# Fitting a minibinder to a polymerase nucleotidyl transferase domain

Exposed leucines and a tyrosine offer a binder something to pack against, but on this target they share a helix with aspartates, a serine and a threonine. The chemical problem is to cover the greasy groups without stranding their polar neighbours away from water. The target is a bacterial polymerase nucleotidyl transferase domain-containing protein, possibly just one domain of it, and the binder is an 82-residue minibinder. All structures and binding outcomes here are computed, not measured in an experiment.

Target sequence: MALGLSEKEQLVLRKFRIAIEEALGRALVEVRLFGSKARGDAREDSDIDVLIIADGDWHMCDVVYSIVTDILLEEGVCISPKVINKRDYDHLHKIRTPFIKNVTREGIVI

Starting binder: MSPAERARLTLAAYLRRNGGRPDPLFHHIAARYIRALVAEGVLPDRWVEVTVSIAVRPDGRIRLRLRARPDGRLVREVEEPQ

Predicted starting complex, target first:
Amino acid sequence: MALGLSEKEQLVLRKFRIAIEEALGRALVEVRLFGSKARGDAREDSDIDVLIIADGDWHMCDVVYSIVTDILLEEGVCISPKVINKRDYDHLHKIRTPFIKNVTREGIVI
Amino acid sequence: MSPAERARLTLAAYLRRNGGRPDPLFHHIAARYIRALVAEGVLPDRWVEVTVSIAVRPDGRIRLRLRARPDGRLVREVEEPQ
């Protein structure tokens, strides 16, 4: 399914996606896999890189990290989140930063 | 395995993975470890200040020390096996 994800990683990512939606509710805009797992060139010990775009303040990051920590402790799978406010994402997208170019090219909405 | 032991091992493994850098995920994992120590009766369930020290040995192994304030008593030490 996803290029660099094992079956366990796919299940864990689904669990993560559900938890994020429950926690952020209507504030959640998009969750996107990116990086080596999205490209299919991941090493065995590579993190799962995930972009979370949401309408919220900095407290939103704490919620996301809490969920990531729960999954790491429970499943042993390390998700590396990048949390961006929708307004900031749109600005970075308009000015075409290298990060946004890479996420647009290789990212997978989940 | 106890929740504290799982959190300890997870924290040590995570620090090796990120080069010993105390980033936001480190803080969340460390908080879980401290909470587990409270639940097990190692730390009191009231406000105490705890200092976390991280050392990297020449061979790359990571050592964690937790010290309770105000007296600086060593509460726990975590060192990776070779």
């Amino acid at each position: 399914m996803a290029l660099g994800l094992s079956e366990k990683e796919q299940l864990v990512l689904r669990k993560f996606r559900i938890a994020i939606e429950e926690a952020l509710g209507r504030a959640l805009v998009e969750v996107r896999l990116f990086g080596s797992k999205a490209r299919g060139d991941a090493r065995e010990d590579s993190d799962i890189d995930v972009l979370i775009i949401a309408d919220g303040d900095w407290h939103m990051c704490d919620v996301v990290y809490s969920i990531v920590t729960d999954i790491l402790l429970e499943e042993g799978v390390c998700i590396s989140p990048k949390v961006i406010n929708k307004r900031d994402y749109d600005h970075l997208h308009k000015i075409r930063t290298p990060f946004i170019k890479n996420v647009t090219r290789e990212g997978i909405v989940i | 395995m106890s929740p504290a032991e799982r959190a300890r091992l997870t924290l040590a493994a995570y620090l090796r993975r990120n080069g010993g850098r105390p980033d936001p995920l480190f803080h969340h994992i460390a908080a879980r470890y401290i909470r587990a120590l409270v639940a097990e009766g190692v730390l009191p369930d009231r406000w105490v200040e705890v200092t976390v020290s991280i050392a990297v040995r020449p061979d790359g192994r990571i050592r964690l020390r937790l010290r309770a304030r105000p007296d600086g008593r060593l509460v726990r030490e975590v060192e990776e096996p070779q």

The binder's first helix places T10 against target L72 and L73, Y14 against target C78, and R17 beside target D47. Its second helix lays P24, L25, H28, I29 and R32 along the target helix. Each mutant is compared with the parent sequence, meaning the best design so far, and its swaps carry forward only if it is predicted to bind better.

## The target helix and the neighbouring acidic loop

After R6L/P24W, the predicted affinity for the target is lower. In the parent, binder R6 only grazes target L73, while binder P24 rests on target Y65. The mutant has no reliable bound structure. Tryptophan may be too bulky a replacement for the compact proline, but the loss of arginine could also matter.

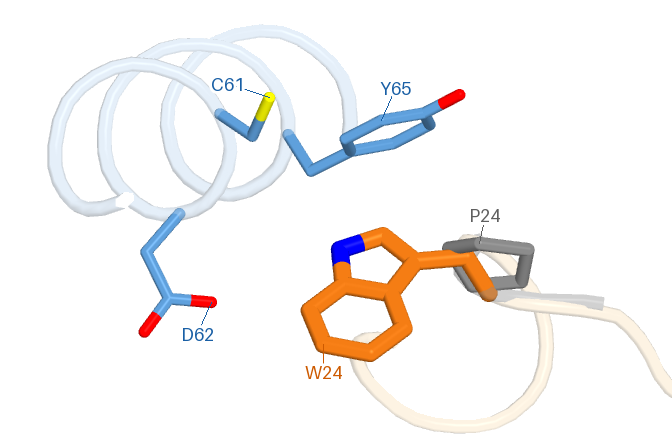
Binder swap P24W near target C61, D62 and Y65, with the old side chain gray, the new one orange and target residues blue. In every panel, a dashed line is a polar contact in that particular model; the text follows the consensus of the predictions, so the two can differ.

Swapped into the parent sequence, H28T/R32N impairs predicted binding. Binder H28 normally spans target D62, Y65, S66 and T69. Binder R32 hydrogen bonds to the side chain and backbone of target S66, lies against T69 and L73, and forms a salt bridge with D70. Threonine and asparagine are polar but shorter, so they plausibly lack the reach, though the model cannot place this mutant with confidence.

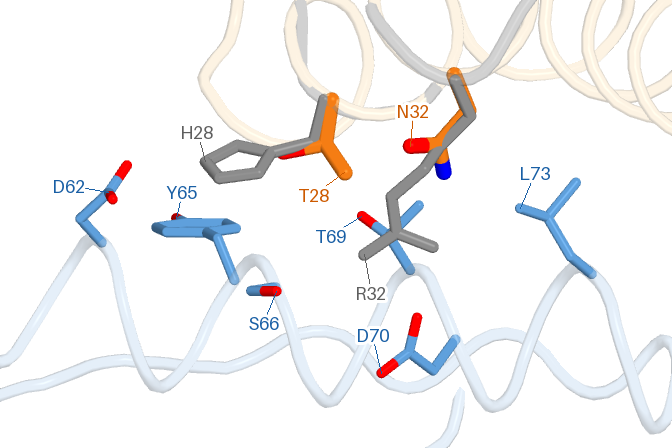
H28T/R32N laid onto the parent's pose, beside target D62, Y65, S66, T69, D70 and L73.

For the R17Q/I29V mutant, binding is expected to deteriorate sharply. Binder R17 pairs with D47 in a target loop, hydrogen bonds to the backbone of target D45 and touches target C78, while binder I29 meets target L72. Glutamine removes the charge, and valine trims a carbon from the hydrophobic contact. No dependable pose emerges, and either loss could be responsible.

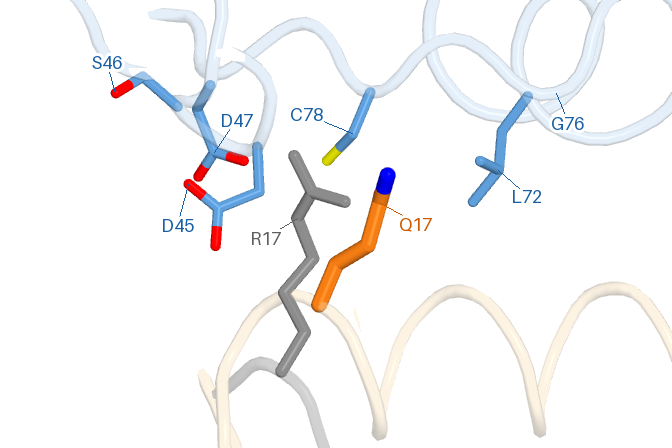
R17Q with target D45, D47, C78 and their neighbours.

The R17K mutant shows better predicted binding and becomes the parent sequence. Lysine keeps the salt bridge to target D47 while giving up arginine's contacts with target D45 and C78. This suggests that the charge matters more than those extra contacts, although the contacts alone do not explain why lysine is preferred.

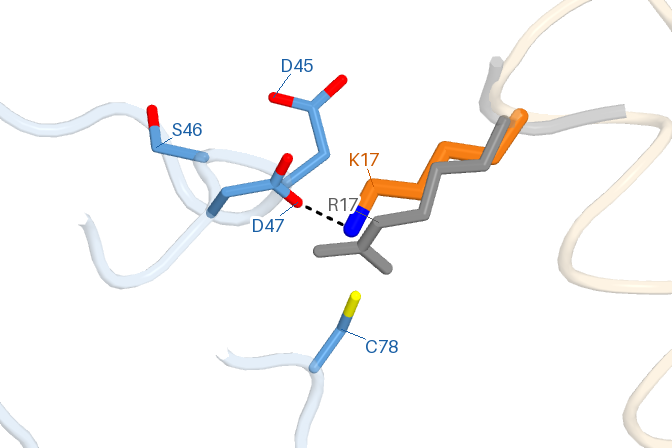
R17K beside target D45, S46, D47 and C78.

## The middle of the interface and its rim

After R6K/H28D, the binder is predicted to lose much affinity relative to the parent. Lysine preserves the charge at binder position 6, on the rim near target L73. Aspartate, however, replaces the broadly packed histidine ring with a short acid near target D62. Repulsion is a reasonable suspicion, but two simultaneous swaps and an uncertain pose leave it unproven.

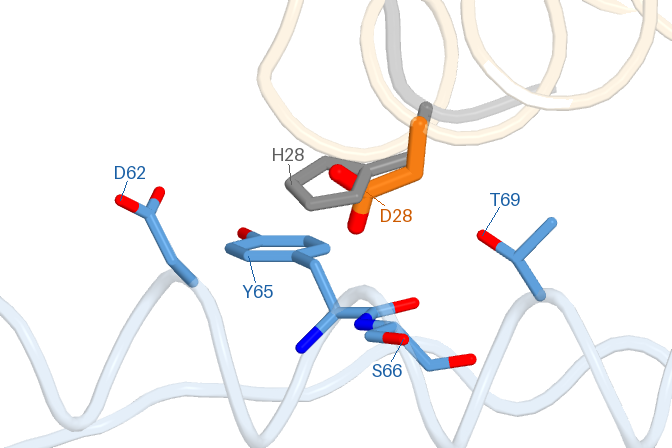
H28D superimposed on the parent's pose, with target D62, Y65, S66 and T69.

After K17V/L25F, the computed affinity is far lower. Valine cannot make the salt bridge from binder K17 to target D47. Binder L25 nestles among target Y65, V68 and T69, where a larger, rigid phenyl ring may fit poorly. The model settles on no convincing arrangement for this complex.

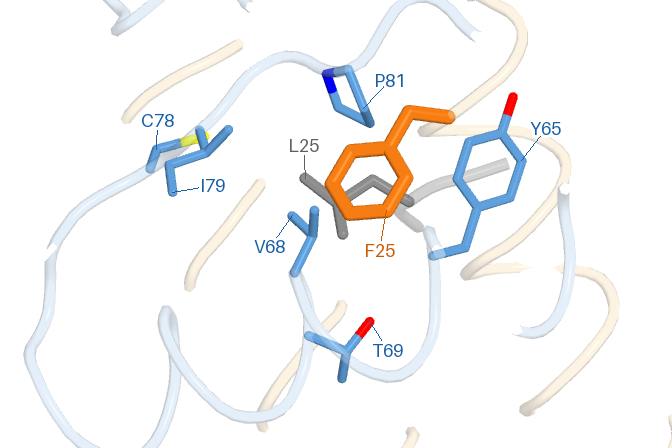
L25F among target Y65, V68, T69, C78, I79 and P81.

Introduced into the parent sequence, T10V/I29H severely impairs modelled binding. Binder T10 and I29 both touch target L72, and T10 also reaches L73. Valine keeps threonine's shape without its hydroxyl, whereas histidine brings a polar ring to a hydrocarbon contact. The latter looks more disruptive, but the swaps are not separated and the mutant's placement is unreliable.

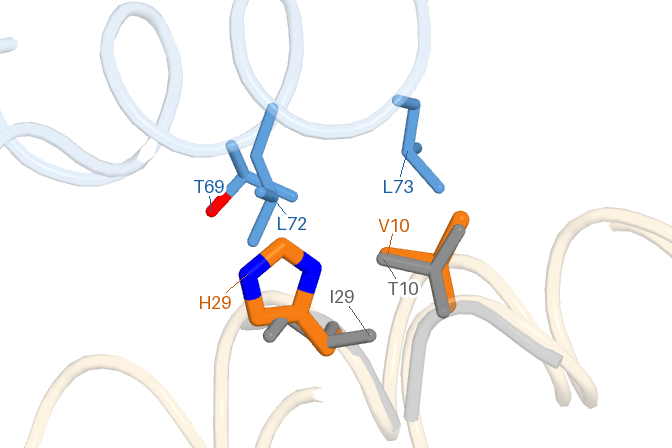
T10V/I29H laid onto the parent's pose, near target T69, L72 and L73.

For the L25F/R32T mutant, predicted binding deteriorates greatly. Phenylalanine again replaces the leucine facing target Y65, V68 and T69. Threonine, short and neutral, is unlikely to reproduce arginine's bonds to target S66 and D70. Neither mutant containing L25F yields a trustworthy pose, but each also removes a salt bridge partner, so phenylalanine cannot be singled out.

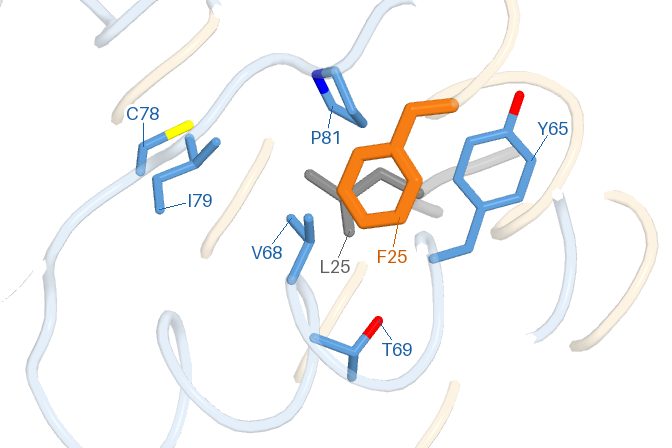
The L25F swap of this pair, with target Y65, V68, T69 and nearby residues.

The R6F mutant shows much poorer binding in the prediction. Binder R6 makes only glancing contact with target L73, and phenylalanine might seem a natural partner for a leucine. Yet this swap alone leaves the binder without a well-defined bound position. The contacts do not explain so large an effect; the rim may simply be a poor place for an aromatic ring.

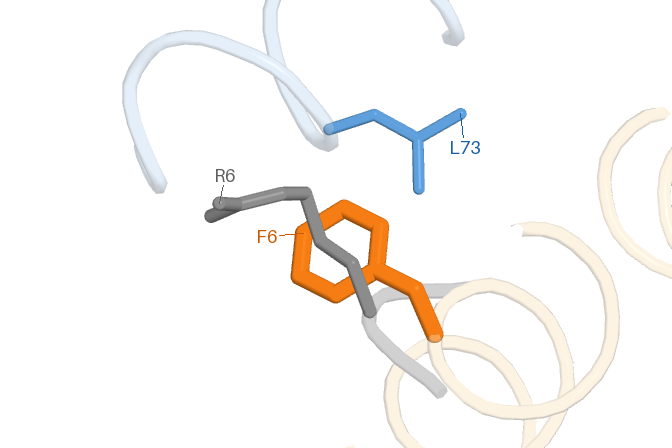
R6F next to target L73.

After H28Y, the binder is expected to roughly match the parent in affinity, so histidine stays. Tyrosine covers the same target residues, D62, Y65, S66 and T69, which suggests that either polar ring suits this surface. Elsewhere the contacts shift: binder R6 now lies against target L73 and forms salt bridges with D70 and E74. Meanwhile binder T10 leaves target L72 and L73, and binder K17 loses target D47. These gains and losses may cancel.

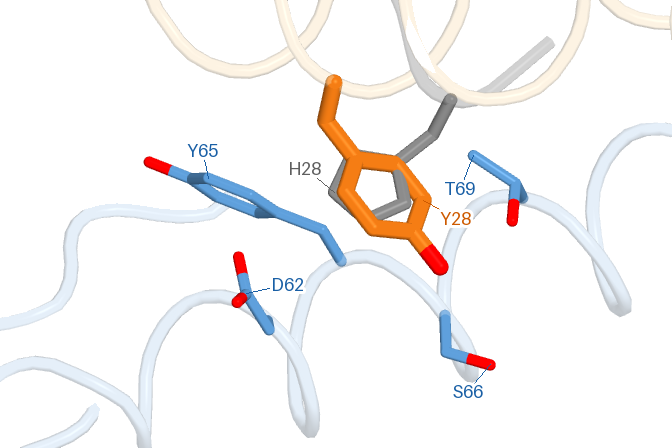
H28Y against target D62, Y65, S66 and T69.

## Around the edge of the binding face

After F26S/V50S, the predicted affinity is higher, and both swaps join the parent sequence. Neither binder position, 26 in the second helix or 50 in a loop, holds a steady contact with the target before or after. Trading hydrophobic side chains for small polar ones may influence the binder's own structure, but the interface offers no explanation, and neither swap can take sole credit.

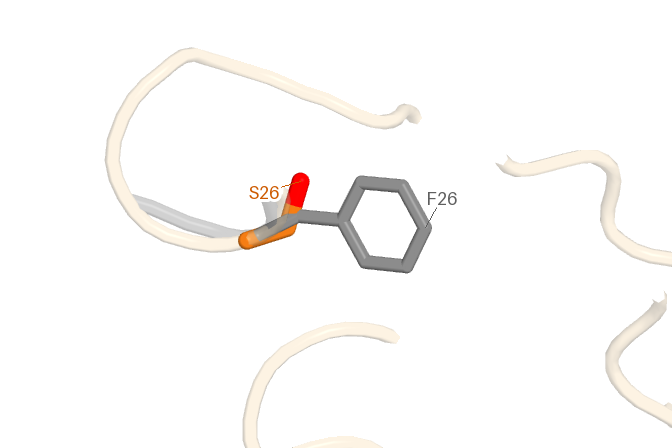
F26S in the binder, with no target residue close enough to draw.

Swapped into this new parent, S26A/R46D weakens predicted binding. Again, neither position has a lasting target contact in either form, though binder H28 stops touching target S66. R46D reverses a charge in a binder loop, which could be unfavourable for approaching an acidic site, and S26A removes a hydroxyl. Any effect appears to be indirect.

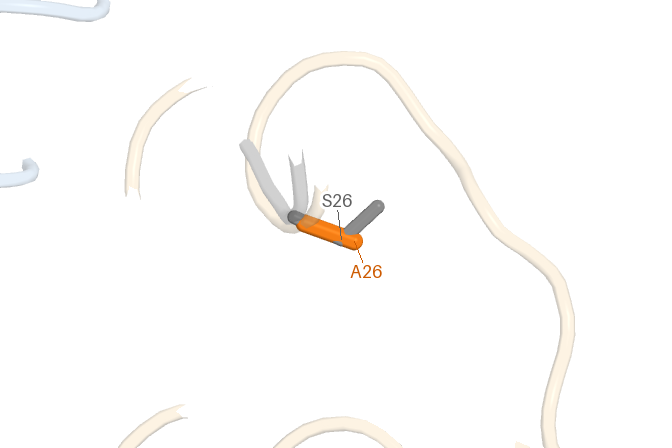
S26A in the binder, with no target residue within drawing range.

## Along the binder's second helix

For the I29M/R32M mutant, binding is predicted to fall off steeply. At binder position 29, a flexible chain replaces the branched isoleucine that meets target L72. At position 32, methionine could mimic arginine's hydrocarbon stem against target T69 and L73, but it cannot donate hydrogen bonds to S66 or pair with D70. No credible pose is available to show what survives.

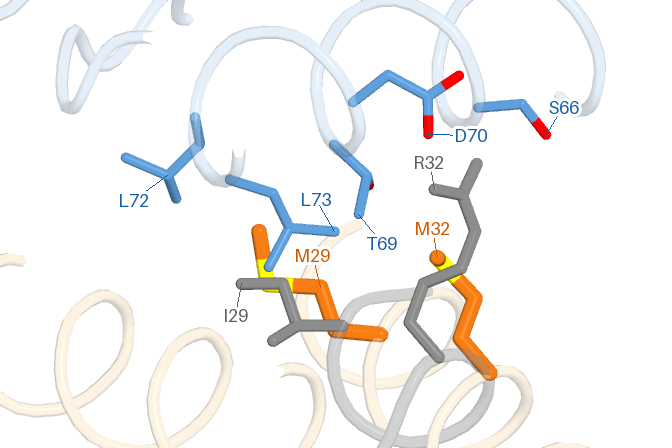
I29M/R32M with target S66, T69, D70, L72 and L73.

The K17N/P24Y mutant shows poorer computed binding. Binder Y24 keeps proline's contact with target Y65 and extends to C61, while binder N17 loses the salt bridge to target D47 and finds no stable replacement. One reading is that the added packing fails to repay the lost charge pair, although tyrosine could carry a cost of its own.

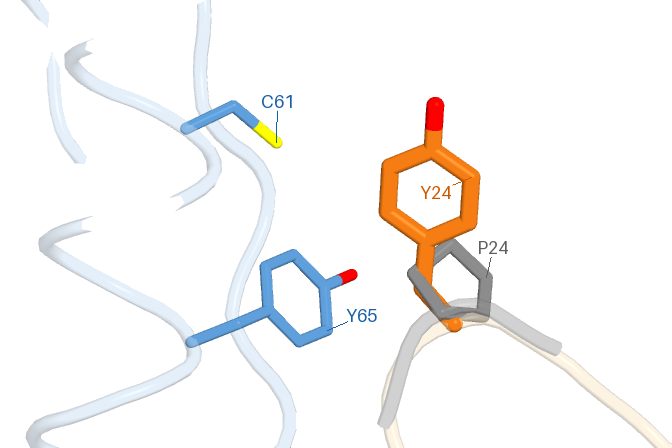
P24Y beside target C61 and Y65.

After R32A, the binder shows a predicted loss in affinity relative to the parent. Alanine merely brushes target T69 and L73, and both the hydrogen bonding to target S66 and the salt bridge to D70 disappear. This single swap isolates the value of arginine, which probably suits the mixed surface because its stem packs while its charged tip bonds.

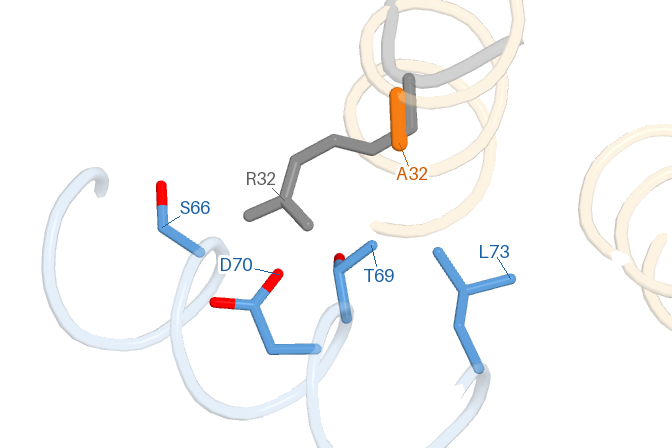
R32A facing target S66, T69, D70 and L73.

After P24E, the modelled affinity is about the same, and proline is retained. Glutamate still lies against target Y65, presumably through its methylene groups, while binder H28 loses contact with target S66. Position 24 therefore seems not to require proline's ring, and it tolerates a negative charge.

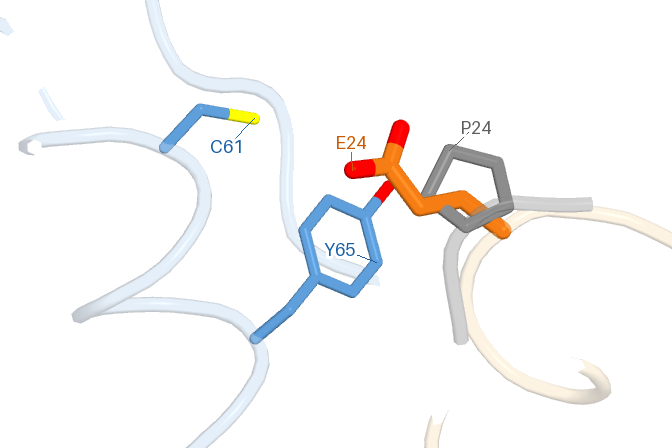
P24E near target C61 and Y65.

## The binder's tail and the patch around target D62

Added to the parent sequence, E80V/P81R boosts predicted binding, and both swaps carry forward. These binder residues sit in a loop near the C terminus, and neither the old nor the new side chains engage the target consistently. The pair makes the binder more positive, which might complement the acidic site from a distance, but no direct contact accounts for the gain.

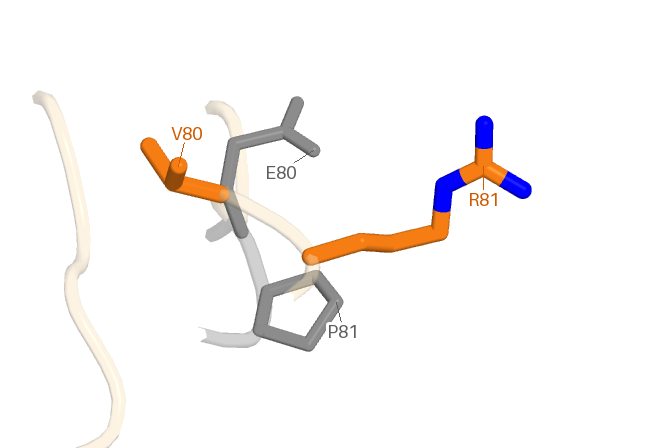
Binder swaps E80V/P81R, with no target residue near enough to show.

For the H28E mutant, binding is expected to deteriorate drastically. In the current parent, binder H28 hydrogen bonds to target D62 as well as covering D62, Y65, S66 and T69. Glutamate retains only the T69 contact, and a new hydrogen bond from binder K17 to the backbone of target D45 does not compensate. Lost ring packing and repulsion from D62 are likely causes, consistent with the tolerance of tyrosine and the setbacks in the pairs containing threonine or aspartate here.

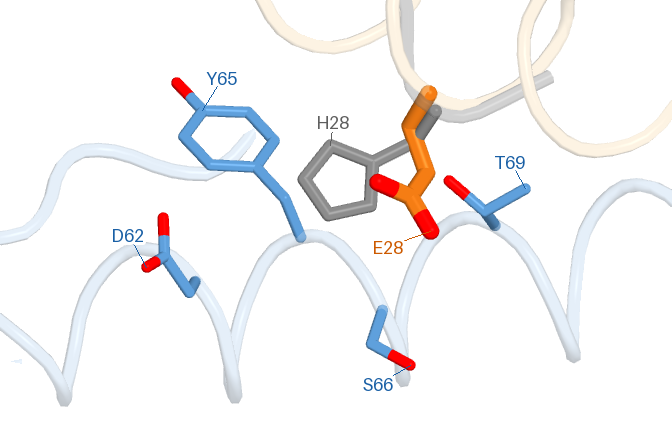
H28E with target D62, Y65, S66 and T69.

## The interface as a whole

The best design carries R17K/F26S/V50S/E80V/P81R. It is predicted to bind far better than the starting binder, and its interface is modelled with confidence.

Final binder: MSPAERARLTLAAYLRKNGGRPDPLSHHIAARYIRALVAEGVLPDRWVESTVSIAVRPDGRIRLRLRARPDGRLVREVEVRQ

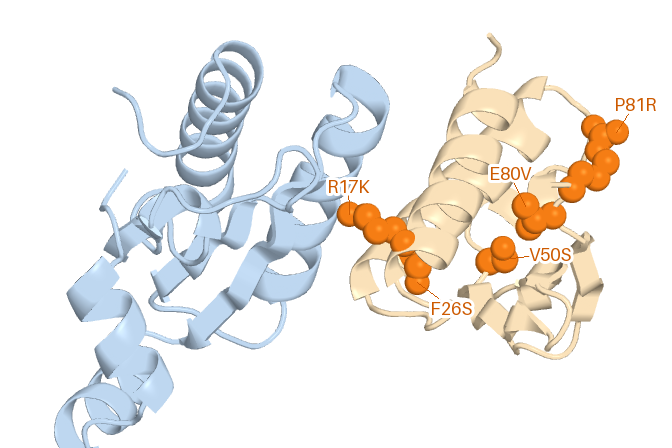
The final complex, with the target pale blue, the binder pale orange and side chains that differ from the start as orange spheres.

The predictions favor a binder that meets the target helix with side chains able both to pack and to bond. Binder position 28 calls for a polar ring, histidine or tyrosine, across target D62, Y65, S66 and T69. Position 32 does best with arginine, which ties together target S66, T69, D70 and L73. At position 17, a positive charge faces target D47, with lysine preferred to arginine.

Around these, the favored design keeps binder L25 against target Y65, V68 and T69, binder I29 and T10 on the target's leucine patch, and binder Y14 on target C78. The evidence here is thinner, since L25, I29 and T10 change only in paired swaps and Y14 is never varied. Binder position 24 can meet target Y65 with either proline or glutamate. Away from the contacts, the predictions favor the binder pairs S26/S50 and V80/R81, for reasons the interface does not reveal.

They argue most clearly against an acid at binder position 28, trimming R32 to alanine, and phenylalanine at position 6. Less directly, they discourage neutralizing position 17, enlarging L25 or replacing I29.